Engineer: The target is a DUF4406 domain-containing protein from Actinomycetes, possibly just one domain of it: MATRHLDHPLLDLTERPVVYICSPYSGDIAGNIRLARSFSAVAVSRGTVPLAPHLVFPQFMDDEDPLDRELAMLMNKILLERCDEIWVYQPTVSAGMKQEIQWAHSRGMVVRFFDIDFTEVTR

The starting design is a 68-residue minibinder: MSREELEEQFEEFREELIERYDEEAERREEAGEPEPPEEILARVALELMDDHPDAAAGAQLYIVLFRR

The two are predicted to dock like this:
């Protein structure tokens, strides 16, 4: 009776904390997508729902349309503001990522930094 | 994209994720290699994202926009 798992307790995703995945996109786009996916998988294994904006945009926006690019930037800010935490890939922090970190600080969000092995950097 | 379309994508993604999770958990148990549930979930979530990236993106967006 595997078809009746709609209330499966591990998959009530709306009760998990939502974490914004802050990692690079520009430059090596394919590599940065793989990075964002790996960072997201780590977040899942830690009991969260990751949001990685560069994994979301192809769903409904055309990057070649200037209006869609502006909407995507506004959506990024809106989405960030609805997350509980921001998780930052520390080895590469772009100007866009610095802006996202600043937005997170101004909202009082939990900010966590992770190294190349996705281990949280503590001091 | 409408709220109803996002909800439909989320429910389809959730149903597939549950199915893959149960299959993987059964496979690990049968092989005598049980794993913590969260690690199984991470593996199958990545696989589903590879197979259905648009559905995965829709599910993420639905959760962020409508959980509050």
């Amino acid at each position: 009776m595997a078809t009746r798992h709609l209330d499966h307790p591990l998959l009530d995703l709306t009760e998990r904390p939502v974490v914004y995945i802050c990692s690079p996109y520009s430059g090596d786009i394919a590599g940065n997508i793989r990075l964002a996916r790996s960072f997201s998988a780590v977040a899942v294994s830690r009991g969260t729902v990751p949001l990685a904006p560069h994994l979301v945009f192809p769903q409904f926006m055309d990057d070649e349309d200037p209006l869609d690019r502006e909407l995507a930037m506004l959506m990024n800010k809106i989405l960030l503001e609805r997350c509980d935490e921001i998780w930052v890939y520390q080895p590469t922090v772009s100007a866009g990522m610095k802006q996202e970190i600043q937005w997170a600080h101004s909202r009082g969000m939990v900010v966590r930094f992770f190294d190349i092995d996705f281990t949280e950097v503590t001091r | 994209m409408s709220r109803e379309e996002l909800e439909e994508q989320f429910e389809e993604f959730r149903e597939e994720l549950i199915e893959r999770y149960d299959e993987e958990a059964e496979r690990r148990e049968e092989a005598g290699e049980p794993e913590p549930p969260e690690e199984i979930l991470a593996r199958v979530a990545l696989e589903l994202m590879d197979d259905h990236p648009d559905a995965a993106a829709g599910a993420q967006l639905y959760i962020v926009l409508f959980r509050r």

How does it sit on the target?

Analyst: It has three helices but no reliable placement, so its contacts cannot be assigned. Every structure and outcome here is computed, and none comes from a binding measurement.

Engineer: What does F10A do in the binder's first helix?

Analyst: It is predicted to be harmful. Neither phenylalanine nor alanine has dependable contacts to explain why, and the starting design stays.

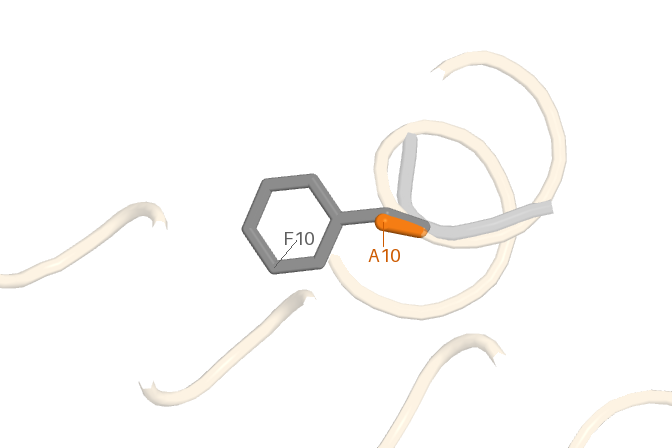
F10A, with the old binder overlaid on the new pose, the old side chain gray and the new orange; target residues, blue in close-ups, are too distant to appear. The close-ups each come from a single predicted structure, whose polar contacts are dashed; some don't hold up in repeat predictions, and the text doesn't count them.

Engineer: And L65Y, replacing a leucine in the third helix with tyrosine?

Analyst: The predicted effect is negative. The binder's placement remains uncertain, so the ring cannot be tied to any particular clash.

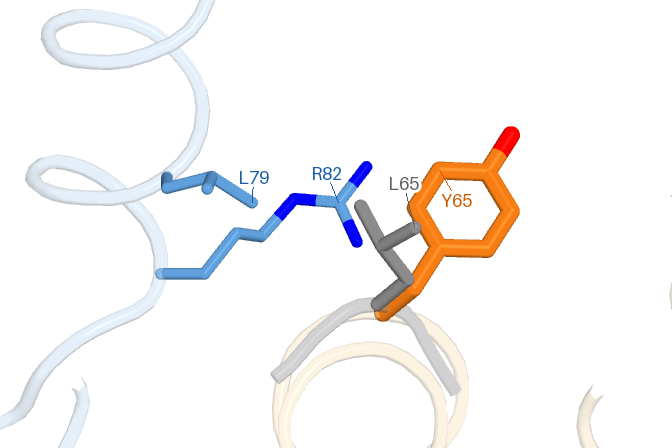
L65Y beside target Leu79 and Arg82.

Engineer: E38A removes a negative charge from the second helix. What follows?

Analyst: It is predicted to impair binding and is dropped. There is no trustworthy pose to supply a reason.

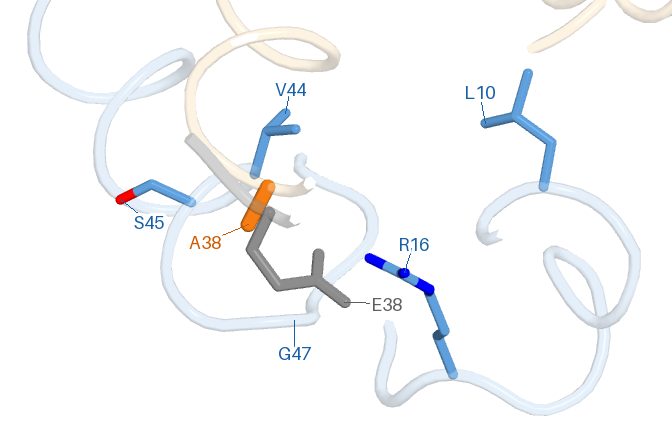
E38A with target Arg16, Val44 and Ser45.

Engineer: What about A57L, a larger hydrophobic side chain in the third helix?

Analyst: It is predicted to be harmless, but brings neither a gain nor a settled pose. Alanine stays.

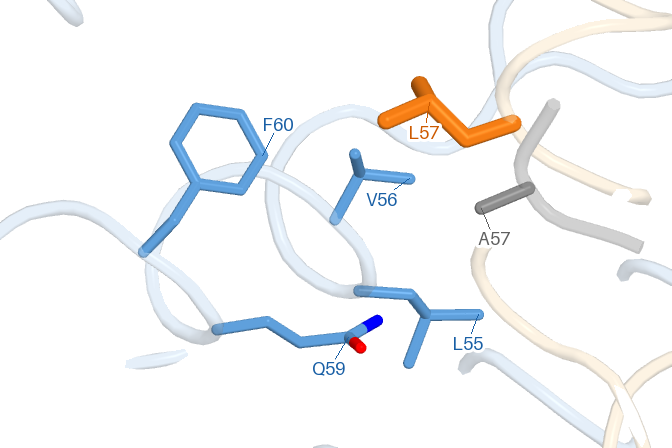
A57L with target Val56, Gln59 and Phe60.

Engineer: Q60M swaps an amide for a thioether in that helix. Does it matter?

Analyst: Predicted binding is about unchanged, and the placement is still unresolved. The edit is not carried forward.

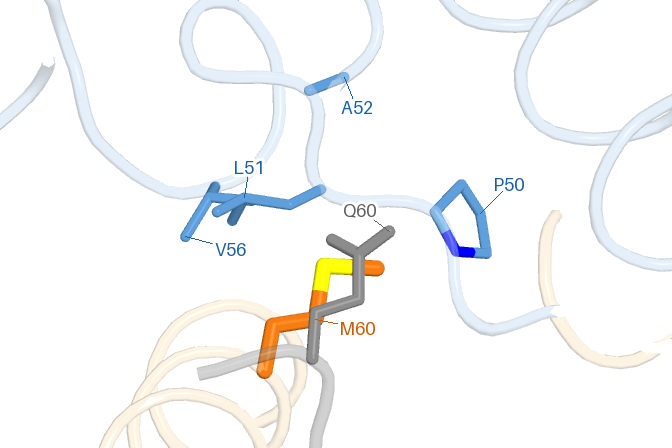
Q60M with target Pro50, Leu51, Ala52 and Val56.

Engineer: And M1Q, at the binder's amino terminus?

Analyst: That is predicted to weaken binding, with no reliable contacts to account for it.

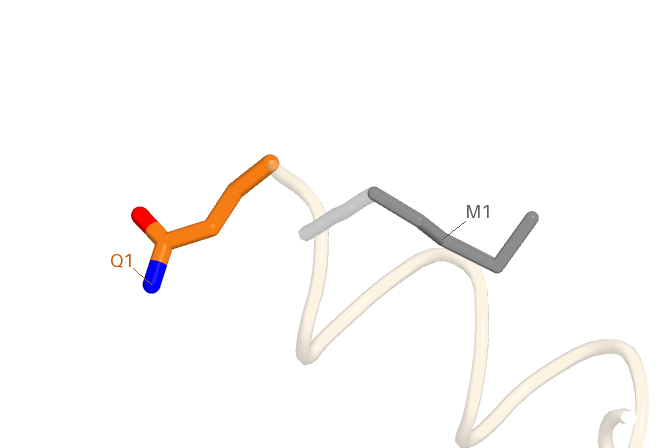
M1Q, with the old binder overlaid on the new pose and no target residue near enough to draw.

Engineer: How does R14Y+L41E fare, putting a ring in the first helix and an acid in the second?

Analyst: The pair is predicted to be harmful. The binder remains unplaced, and the two effects cannot be separated.

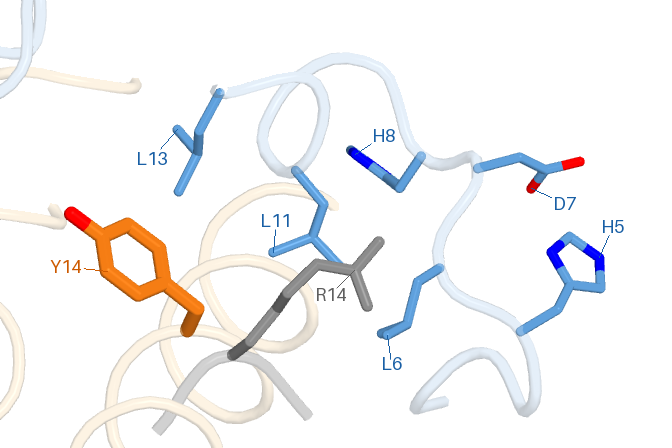
R14Y with target His8, Leu11 and Leu13.

Engineer: What if that arginine becomes a neutral amide, in R14Q?

Analyst: This is predicted to improve binding and becomes the best design so far. The binder now takes a defined position, with its Gln14 grazing target Leu11 and Leu13. A smaller, uncharged residue may suit those leucines better than arginine, though such light contact explains little.

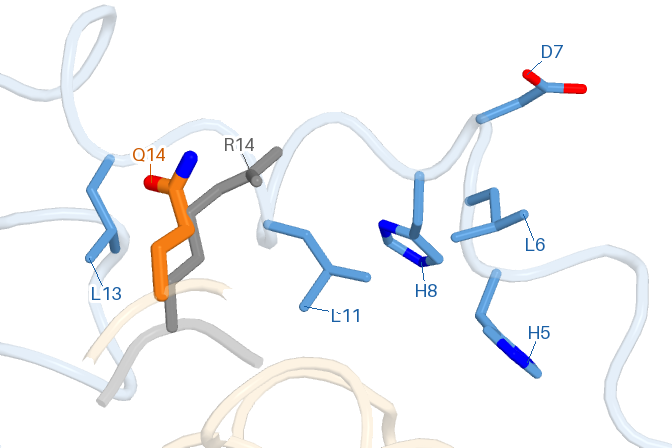
R14Q with target His8, Leu11 and Leu13.

Engineer: In that pose, binder Gln60 hydrogen-bonds to the backbone of target Pro50 and rests against Val56. What does Q60Y do?

Analyst: It is predicted to weaken binding greatly, and the pose becomes unreliable. The rigid ring probably fits poorly in a space that accepts a slender, flexible chain.

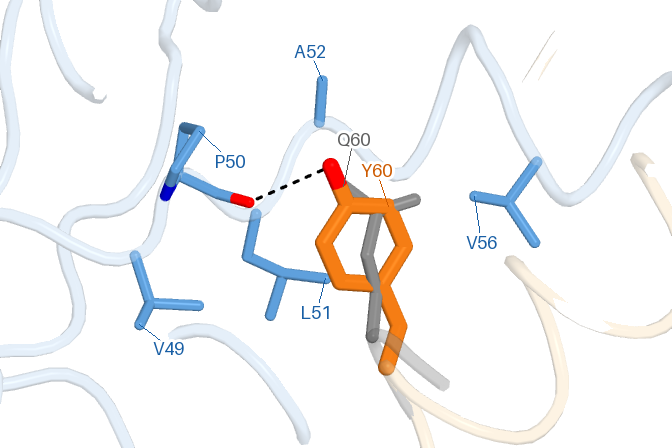
Q60Y with target Pro50, Leu51 and Val56.

Engineer: Binder Asp54, in the third helix, only brushes target Gln59. What about D54R?

Analyst: The modelled interface improves, and the edit is kept alongside R14Q. Arg54 hydrogen-bonds to the backbone of target Gln59 and lies against Gln59 and Phe60, although binder Leu65 loses its packing with target Arg82. Arginine's reach and hydrogen-bond donors likely offer what the short aspartate cannot.

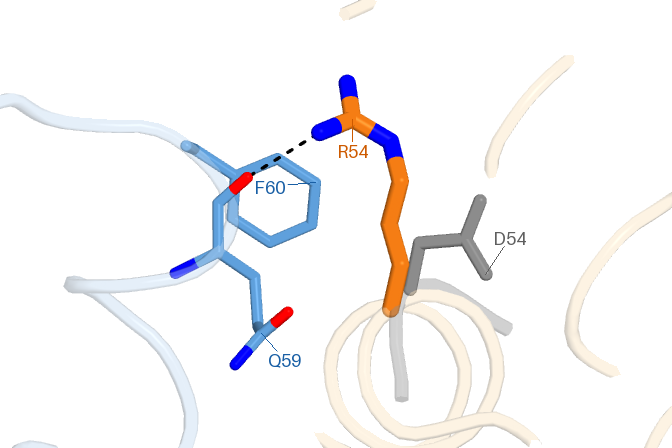
D54R beside target Gln59 and Phe60.

Engineer: F10A comes up again, now with binder Phe10 lying against target Leu13 and Thr14. What happens?

Analyst: The predicted effect is strongly negative. Ala10 makes no consistent target contact, and binder Arg54 loses its packing against target Gln59. The ring seems to span a gap that a methyl cannot, perhaps steadying the binder as a whole.

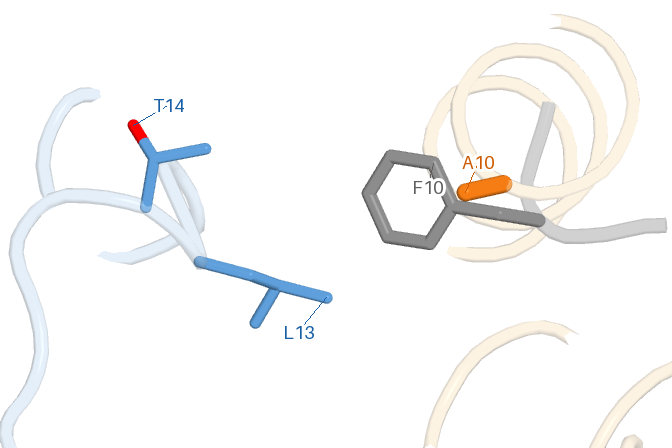
F10A beside target Leu13 and Thr14.

Engineer: And P53N? That binder proline, in the third helix, touches target Gln59.

Analyst: The modelled interface deteriorates sharply, leaving no dependable placement. Proline restricts the backbone, so it may position this part of the helix as well as supplying a contact. It stays.

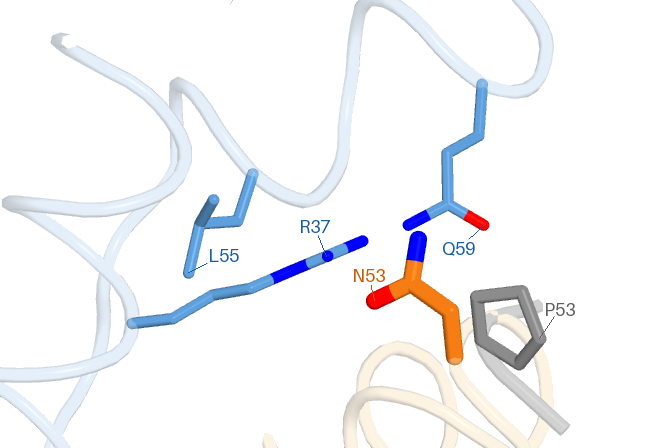
P53N with target Arg37, Leu55 and Gln59.

Engineer: Next is E38Y+L65F. Binder Glu38 touches target Ser45, while binder Leu65 meets target Leu79 and hydrogen-bonds through its backbone to Arg82.

Analyst: Together they are predicted to impair binding and are dropped. Tyr38 hydrogen-bonds to target Arg16 and touches Ser45 and Gly47. Phe65 keeps the backbone bond and lies against target Met75, Ile78, Leu79 and Arg82, and binder Ile18 reaches target His8. These contacts don't explain the loss, but they show that touching more of the target need not help.

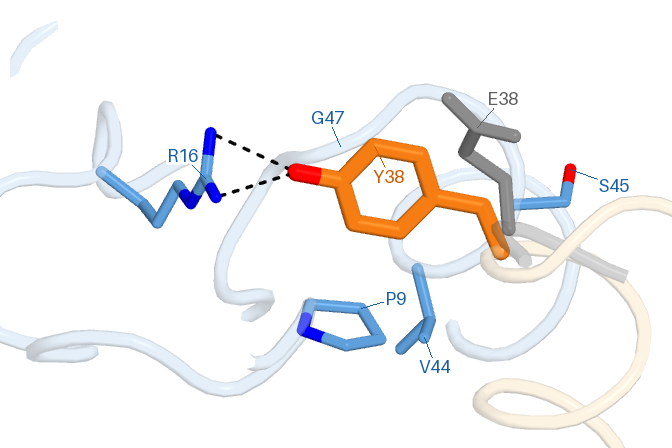
E38Y with target Arg16, Ser45 and Gly47.

Engineer: What of D22S+A42L? Binder Asp22 hydrogen-bonds to target His8, and binder Ala42 sits against target Val44 and Ser45.

Analyst: The pair is predicted to be very harmful, and the binder no longer has a clear position. Serine may be too short for the hydrogen bond, or leucine too large for the close approach. The trial cannot distinguish these.

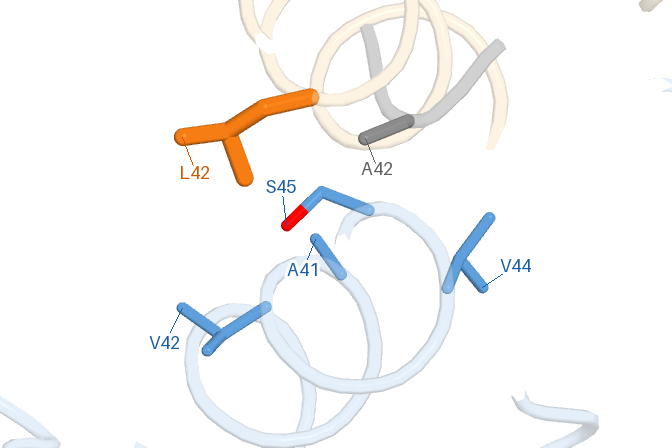
A42L with target Ala41, Val44 and Ser45.

Engineer: A42G+A57F shrinks that same alanine and enlarges binder Ala57, which meets target Val56, Gln59 and Phe60. The result?

Analyst: It is predicted to weaken binding severely, with no credible pose remaining. Glycine could loosen the second helix, and phenylalanine could crowd the target, but neither edit is isolated.

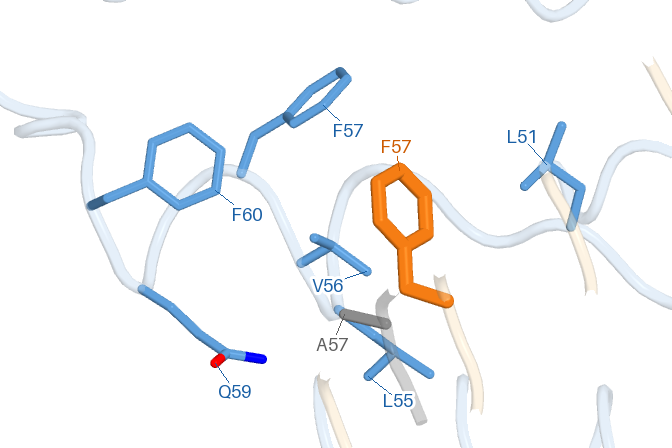
A57F with target Val56, Gln59 and Phe60.

Engineer: How about L46E+Q60M? Binder Leu46 lies against target Arg37 and Ala41, and binder Gln60 at this stage touches target Val56.

Analyst: The pair is predicted to strengthen binding greatly, giving a new best design so far. Glu46 keeps both neighbours and adds contact and a hydrogen bond with target Ser38. Met60 settles against target Pro50, Leu51, Ala52 and Val56. Elsewhere, binder Leu41 gains target Ser45, and binder Ala45 gains target Ala41 and Val44. Binder Ala42 loses target Val44 and Ser45, and binder Leu65 loses target Leu79.

Glutamate plausibly suits the polar, positively charged spot, and flexible methionine the hydrophobic patch. Q60M alone makes no predicted difference in the unplaced starting design, but that is another background, so the credit here stays with the pair.

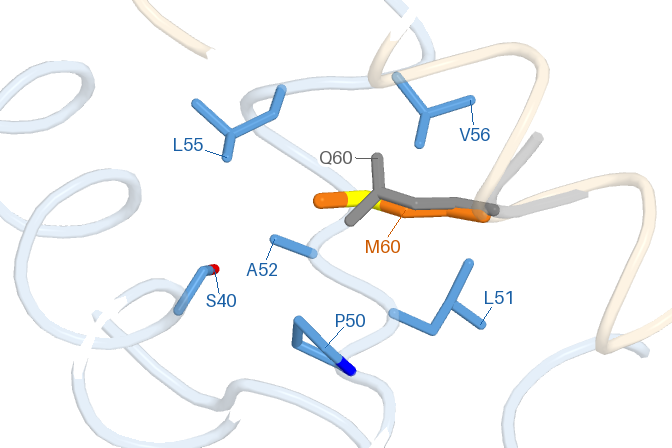
Q60M with target Pro50, Leu51, Ala52 and Val56.

Engineer: E46K+V64A reverses the charge beside target Arg37 and Ser38. It also trims binder Val64, which contacts target Leu51, Leu79 and Arg82 and bonds to that arginine through its backbone. What follows?

Analyst: The predicted effect is large and negative, and the placement becomes uncertain. Lysine may be repelled by target Arg37, while alanine may leave a hydrophobic gap. Either or both could be responsible.

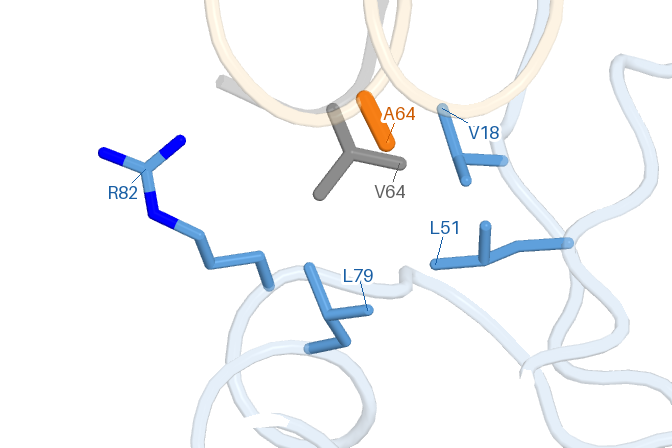
V64A with target Leu51, Leu79 and Arg82.

Engineer: And Y21N+E46Q? Binder Tyr21 leans on target His8, and binder Glu46 still holds its hydrogen bond to target Ser38.

Analyst: The modelled interface deteriorates badly, and no reliable pose survives. Glutamine can still hydrogen-bond, so the missing charge might matter, but losing the tyrosine ring could equally explain it. Neither edit is kept.

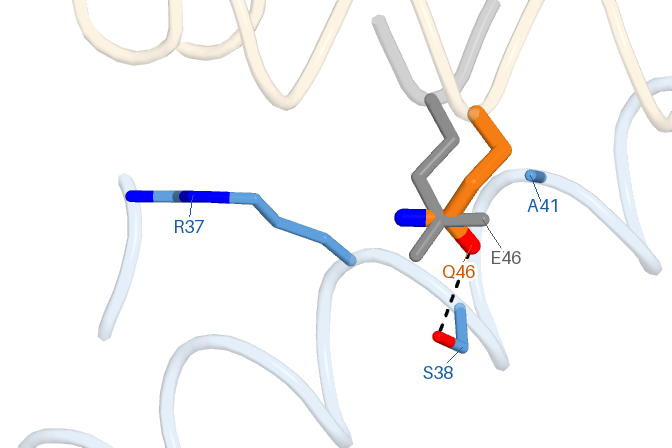
E46Q with target Arg37, Ser38 and Ala41.

Engineer: Binder Asp50, in the second helix, touches target Arg37 and forms a salt bridge with it. What does D50E do?

Analyst: It is predicted to be helpful and is kept. Glu50 still lies against target Arg37, but the salt bridge is no longer seen. The longer chain may sit more comfortably, although the contacts don't explain the gain.

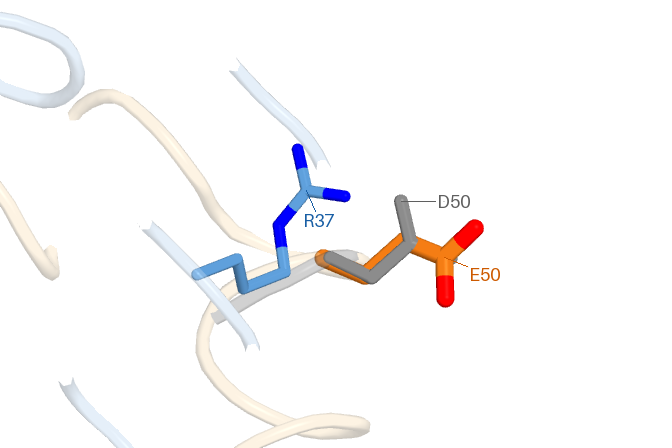
D50E beside target Arg37.

Engineer: Which design is best overall?

Analyst: The one carrying R14Q+L46E+D50E+D54R+Q60M, which has a confidently modelled interface and is predicted to bind far better than the start: MSREELEEQFEEFQEELIERYDEEAERREEAGEPEPPEEILARVAEELMEDHPRAAAGAMLYIVLFRR

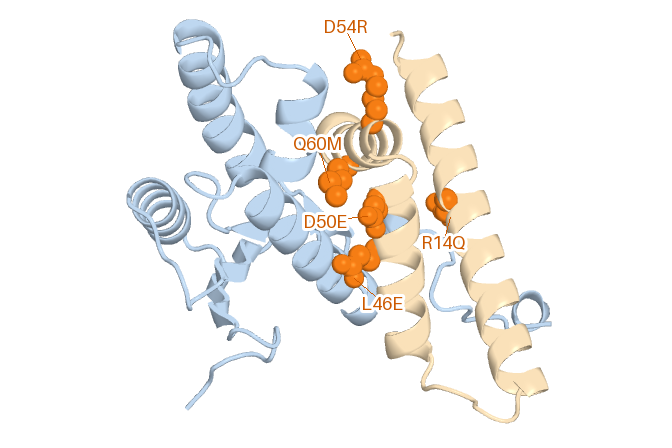
The final complex, with the target pale blue, the binder pale orange and side chains that differ from the start as orange spheres.

Engineer: What does this target want from a binder?

Analyst: The predictions favor a largely hydrophobic face on the third helix. Binder Ala57, Met60, Leu61 and Val64 cover the target surface around Leu51, Val56, Phe60 and Leu79. Polar contacts flank that face: binder Arg54, a long hydrogen-bond donor, reaches the backbone of target Gln59, the binder backbone at 64 and 65 bonds to target Arg82, and binder Arg68 forms a salt bridge with target Asp84.

On the second helix, they favor glutamates at 46 and 50 near target Arg37, with binder Leu41, Ala45 and Met49 lying along the same target helix. On the first, they favor Phe10 and a neutral Gln14 beside target Leu13, while binder Leu17 and Ile18 meet target Leu10, and binder Tyr21 and Asp22 meet target His8. Several of these positions are never edited alone, or at all, so their roles rest mainly on modelled contacts.

The predictions disfavor trimming binder Phe10 to alanine, replacing Pro53 with asparagine, and putting tyrosine at 60. Aromatic rings at 65 also fare poorly. With less certainty, because the edits come in pairs, they favor keeping alanine at 42, valine at 64 and the negative charge at 46, and avoiding a bulky ring at 57.